Editing a minibinder against mRNA-decapping enzyme subunit 1

This site asks a binder to cover exposed hydrophobic side chains along a helix while accommodating the charged and polar groups in the loops around it. It belongs to mRNA-decapping enzyme subunit 1 of Schizosaccharomyces pombe, and the binder was a 64-residue design with two helices and a C-terminal tail. Nothing was measured in a lab: both the structures and the effects of edits were computed.

Target: MEDENILRNAVNLQVLKFHYPEIESIIDIASHVAVYQFDVGSQKWLKTSIEGTFFLVKDQRARVGYVILNRNSPENLYLFINHPSNVHLVDRYLIHRTENQHVVGLWMFDPNDMSRIFNIVKESLLR

Starting binder: MKLTKEQKKELKKLYKKFKFYADIMKKGQKTLSKKERKKIDKKFYKALKKVEKKYPGFLPFDLQ

The predicted pose of the binder on its target:
């Protein structure tokens, strides 16, 4: 029966709204993601302290973004994806080029999540 | 994980509590003091810890 999952989604949404009141809905979830940032100077992926459950979200202005609820510290991550051209699949990373031209590498522990989330992001940004 | 009718009823009550606190944070984005926000944070996390303790695995994330 799906009502347990409906209740779980409802609770998850309120937890996200508590931190980020502008969030309106959860589009999808990846259970475990580690966040890397590409360092242009060293040309290396540097692991950040952000690691946890990934929530693909839409806000009240219909903007698509994601929240990672960090299991390592209270510092969470919330970023927007503005265009489908800003995300790519490269090796084991879902790559996100941000507005400030930082390059975020999302390392999804379940590789099936990587392709699924990529496709849903592309779909969610189509008008 | 399978939940009983009574467990679902309790979780719905906790959901309403989470919604209540999330609504306060939304309404008070510009008006709540740091002290007031900390007080609400404490109550919110207390309710979340209750869910984590009583319903292990229900939430997909870990609390700090």
């Amino acid at each position: 029966m799906e009502d347990e999952n409906i209740l779980r989604n409802a609770v998850n949404l309120q937890v996200l709204k508590f931190h980020y009141p502008e969030i309106e809905s959860i589009i999808d979830i990846a259970s475990h993601v580690a966040v890397y940032q590409f360092d242009v100077g060293s040309q290396k992926w540097l692991k950040t302290s952000i690691e946890g459950t990934f929530f693909l979200v839409k806000d009240q202005r219909a903007r698509v973004g994601y929240v990672i609820l960090n299991r390592n510290s209270p510092e969470n991550l919330y970023l927007f994806i503005n265009h489908p051209s800003n995300v790519h699949l490269v090796d084991r990373y879902l790559i996100h080029r941000t507005e400030n031209q930082h390059v975020v590498g999302l390392w999804m522990f379940d590789p099936n999540d990587m392709s699924r989330i990529f496709n849903i992001v592309k779909e969610s940004l189509l008008r | 994980m399978k939940l009983t009718k009574e467990q679902k009823k309790e979780l719905k009550k906790l959901y309403k509590k989470f919604k209540f606190y999330a609504d306060i944070m939304k309404k008070g984005q510009k008006t709540l003091s740091k002290k007031e926000r900390k007080k609400i944070d404490k109550k919110f996390y207390k309710a979340l810890k209750k869910v984590e303790k009583k319903y292990p695995g229900f939430l997909p994330f870990d609390l700090q």

Each round was built on and compared with the best design so far, which I call the reference.

The first round made F58->Y in the binder's tail, where the phenylalanine lay against target E4, L7, R8 and V11 and formed a backbone hydrogen bond to R8. The result was predicted to grip far less firmly. No reliable bound structure emerged, so I can only infer that this niche had little tolerance for an added hydroxyl.

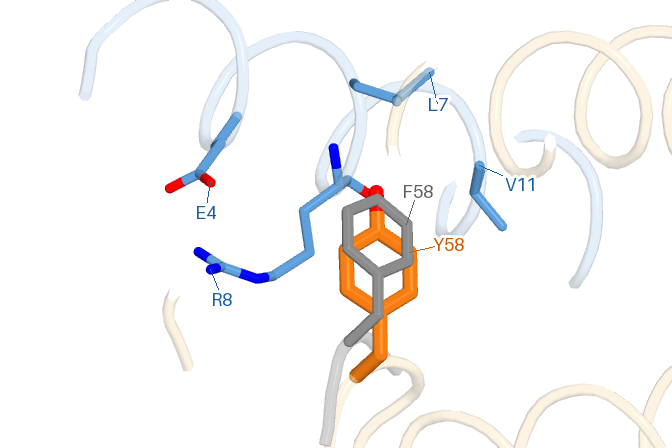
F58->Y is shown with the old side chain in gray, the new one in orange, and target E4, L7, R8 and V11 in blue. Here and below, any dashes link polar atoms that lie close in one sampled model; only those that persist from model to model count as bonds in the text.

Round two combined K2->A, Y15->N and F44->M. Binder K2 only grazed target E4, while Y15 on the first helix covered target A10, V11 and Q14, and F44 on the second met target V15 and F18. Following these edits, modelled binding was much weaker, and the binder could not be placed with confidence. Losing two aromatic rings was a plausible cause, though no single edit could be blamed.

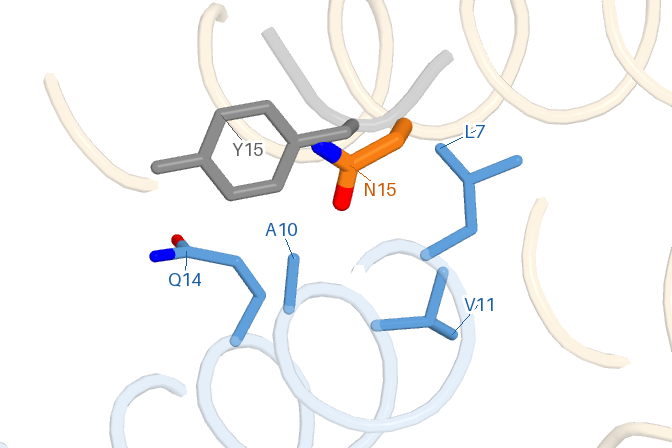
Y15->N is shown beside target L7, A10, V11 and Q14.

Round three tried K8->N, replacing a first-helix lysine that formed a salt bridge with target D3. This seemed to hurt predicted binding badly, leaving no dependable complex. Asparagine is short and neutral, and probably could not engage the target's acidic N-terminus.

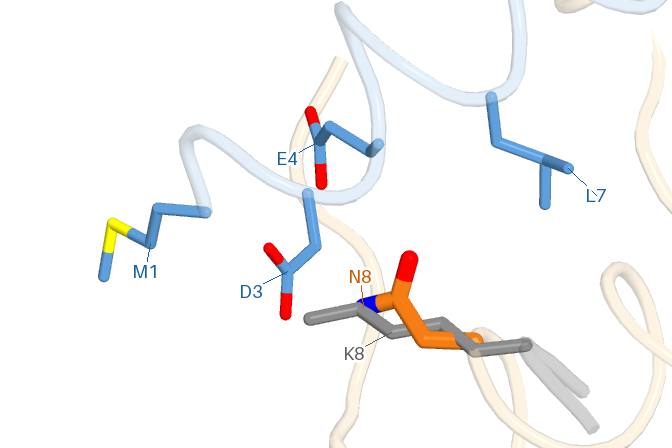
K8->N is shown near target M1, D3, E4 and L7.

Round four made D62->V in the tail, where the aspartate rested on target R71 and paired with its charge. In silico, affinity improved, and this became the reference. Valine kept the contact without the salt bridge. Perhaps a nonpolar neighbor for the arginine's aliphatic stem was worth more than an ion pair competing with water.

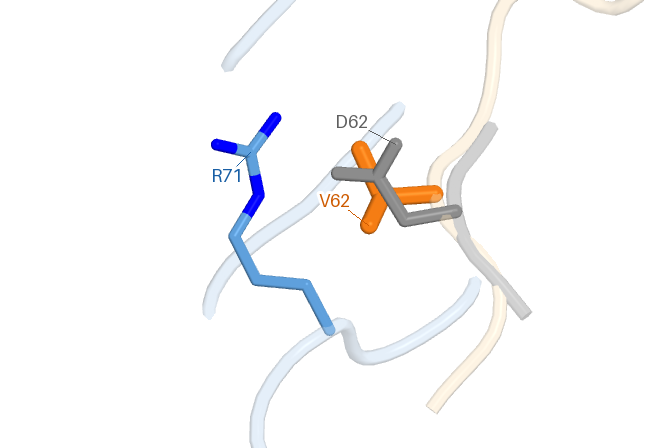
D62->V is shown with target R71.

Round five tested Q64->Y at the binder's C-terminus, which touched target S73 and P74. The modelled variant bound less favorably than the reference. Tyrosine also reached target N72, while target T53 traded packing with binder P60 for binder F61, suggesting that the bulky ring shifted the tail.

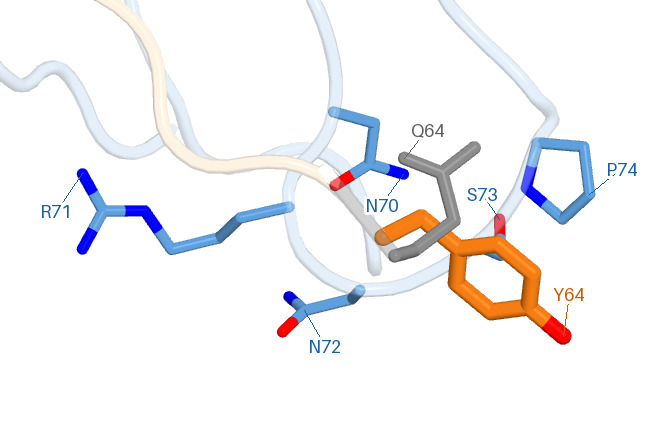
Q64->Y is shown along the target stretch from N70 to P74.

Round six made Q29->E, where the first helix leaned on target P21. The predicted grip was far weaker. The new carboxylate sat close to target E22, making repulsion the likely reason, and binder K12 and L48 also lost touch with target L7 and V15, respectively.

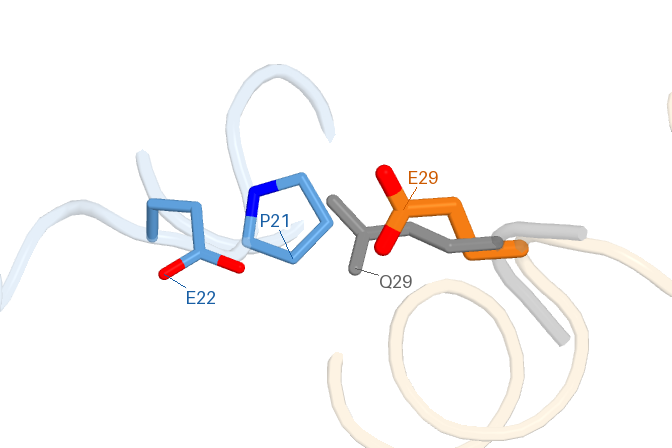
Q29->E is shown beside target P21 and E22.

Round seven tried D41->T at a second-helix position bordering target F18. Afterward the binder was expected to bind about as strongly as before, so the reference stood. Threonine met the same ring, which suggested that the negative charge was dispensable.

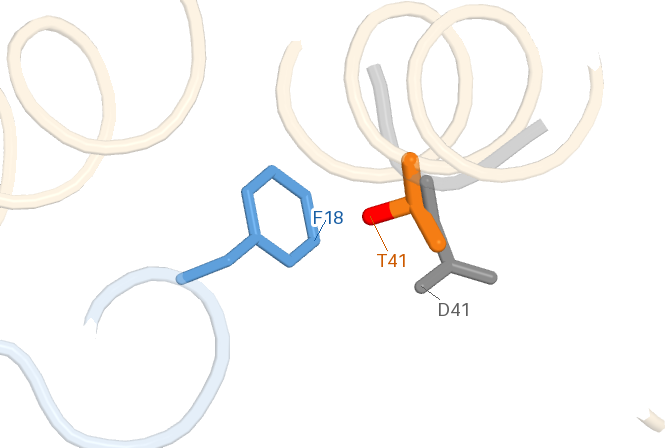
D41->T is shown against target F18.

Round eight made K12->R on the first helix, where the lysine lay against target L7. This seemed to help predicted binding and was carried forward alongside V62. Arginine retained that contact and added a salt bridge to target D3, probably because its long, broad guanidinium-tipped side chain could serve both.

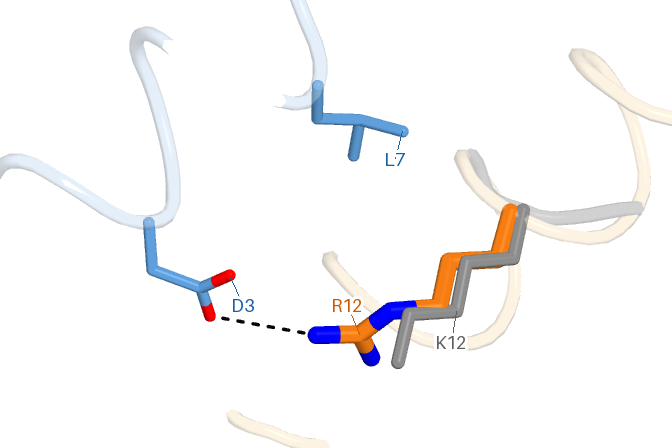
K12->R is shown with target D3 and L7.

Round nine made D41->R, again replacing the aspartate beside target F18. Computed affinity was on par with the reference, and the edit was not kept. Arginine still touched the ring, and binder Y45 gained a hydrogen bond to target H19 without evident benefit. Charge apparently mattered little here.

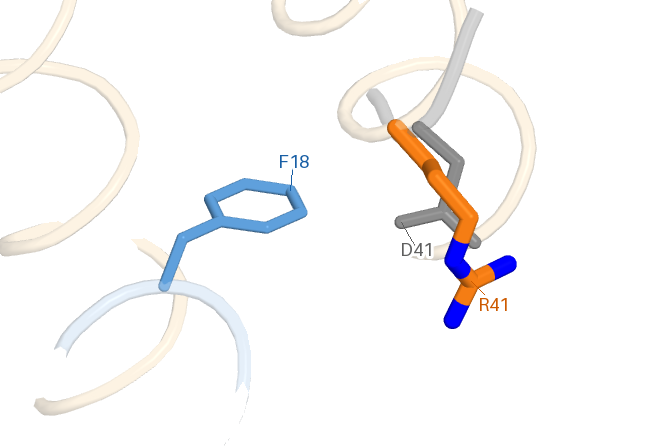
D41->R is shown against target F18.

Round ten combined D41->R, K42->R and E52->D on the second helix. Of the old residues, only D41 had a steady partner, target F18. In the modelled complex, this variant bound less favorably. R41 kept that partner and the other two stayed off the interface, but binder Q29, F58 and P60 lost contact with target P21, V11 and N12, respectively. The contacts did not reveal which edit caused these distant changes.

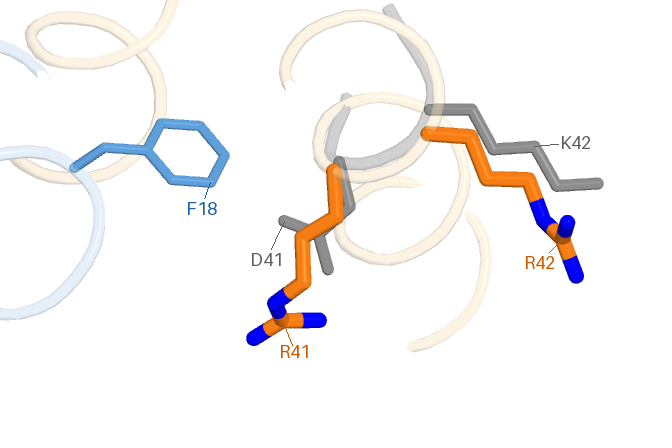
D41->R and K42->R are shown with target F18.

Round eleven made Y15->T, removing the ring that covered target A10, V11 and Q14. This binder was predicted to grip about as firmly, leaving the reference unchanged. Threonine touched only target A10, while binder K2 and K8 gained hydrogen bonds near the target's N-terminus. These may have compensated, but the ring did not appear essential.

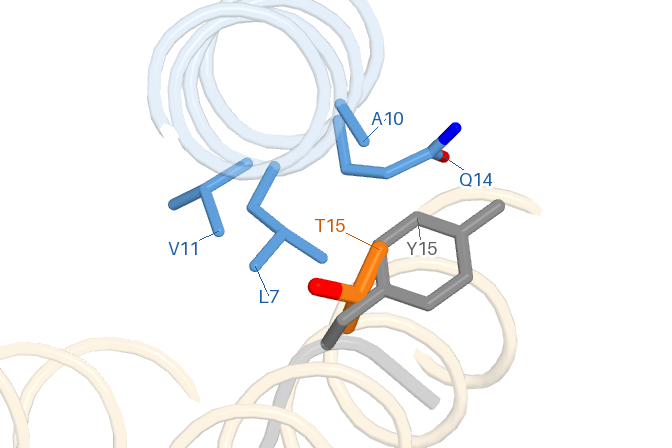
Y15->T is shown beside target L7, A10, V11 and Q14.

Round twelve tried Q64->H. In the current reference, this glutamine lay along target R71, N72 and S73 and hydrogen-bonded to the R71 backbone. Following the edit, predicted binding was much weaker. Histidine bonded to the backbone of target N70 and S73, but binder Y21 and A22 came away from target F18. That loss may have outweighed the local gain.

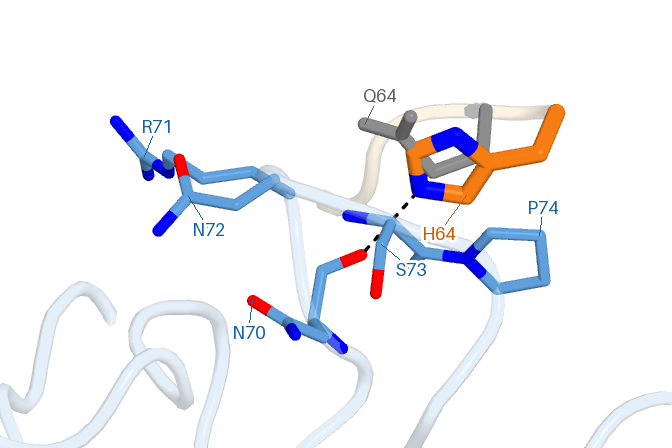
Q64->H is shown along target N70 to P74.

Round thirteen combined Y15->I, L63->V and Q64->H. Binder Y15 covered target A10, V11 and Q14, L63 had no regular partner, and Q64 lay along target R71 to S73. Together the edits seemed to help predicted binding, and all were kept. I15 met target L7, A10 and V11, V63 remained free, and H64 again bonded to the backbone of target N70 and S73. Binder Q29 also gained a hydrogen bond to target E22. Isoleucine plausibly suited that aliphatic patch, but its share was not isolated, and histidine alone had fared badly.

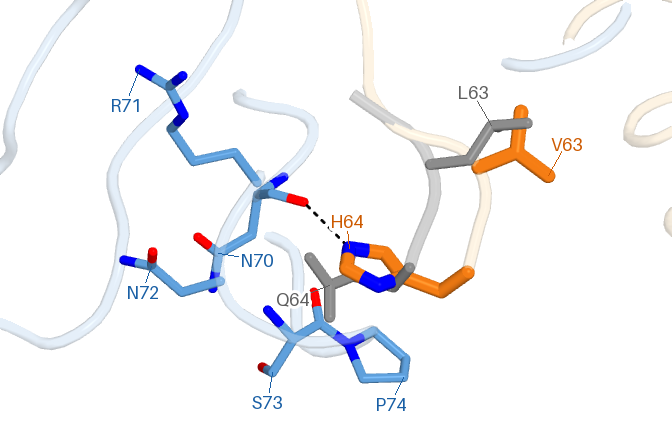
Q64->H and L63->V are shown along target N70 to P74.

Round fourteen made E52->D alone, at a second-helix position with no lasting target contact. Computed affinity was about level with the reference, which was retained. Aspartate also stayed off the interface, and the hydrogen bond from binder Q29 to target E22 disappeared at no clear cost.

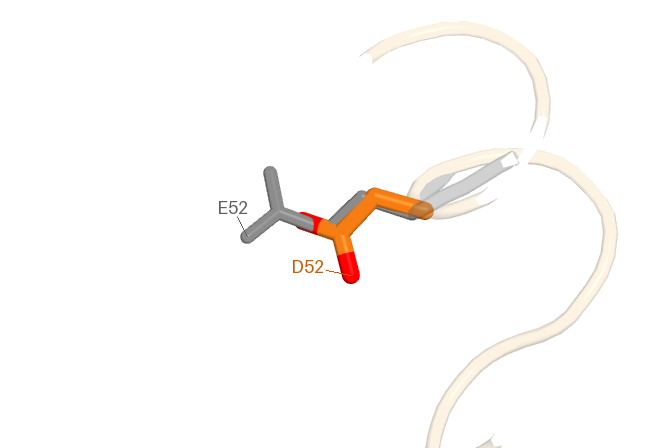
E52->D is shown with no target residue near enough to draw.

The best design was therefore the one from round thirteen, carrying K12->R, Y15->I, D62->V, L63->V and Q64->H. Its interface was modelled with confidence, and it was predicted to bind far better than the starting binder.

Final binder: MKLTKEQKKELRKLIKKFKFYADIMKKGQKTLSKKERKKIDKKFYKALKKVEKKYPGFLPFVVH

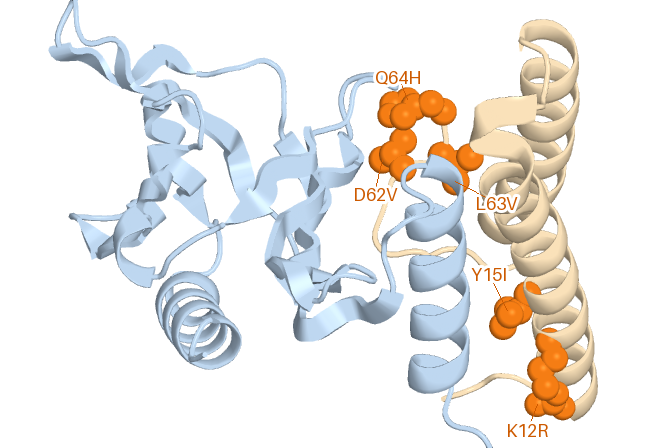
The final complex is shown with the target in pale blue, the binder in pale orange, and side chains changed from the start as orange spheres.

The predictions favored a largely nonpolar cover for the target helix. Binder L11, I15, F18 and F58 covered the patch around target L7 and V11, while binder Y21, A22, M25, I40, F44 and Y45 surrounded target F18, though most of these were never varied. Near the target's acidic N-terminus, long cations were preferred: lysine at binder position 8 and arginine at 12, the latter paired with target E2 in the final model. In the tail, binder P60 and F61 lay against the target's strands, and valine was favored over aspartate at 62.

The models argued against tyrosine at binder position 58, asparagine at 8, and an acid at 29 beside target E22. Position 15 did not need a ring, and 41 and 52 tolerated the single edits tried. At 64, tyrosine and histidine each lowered predicted affinity on their own, so histidine is supported only in the company of I15 and V63.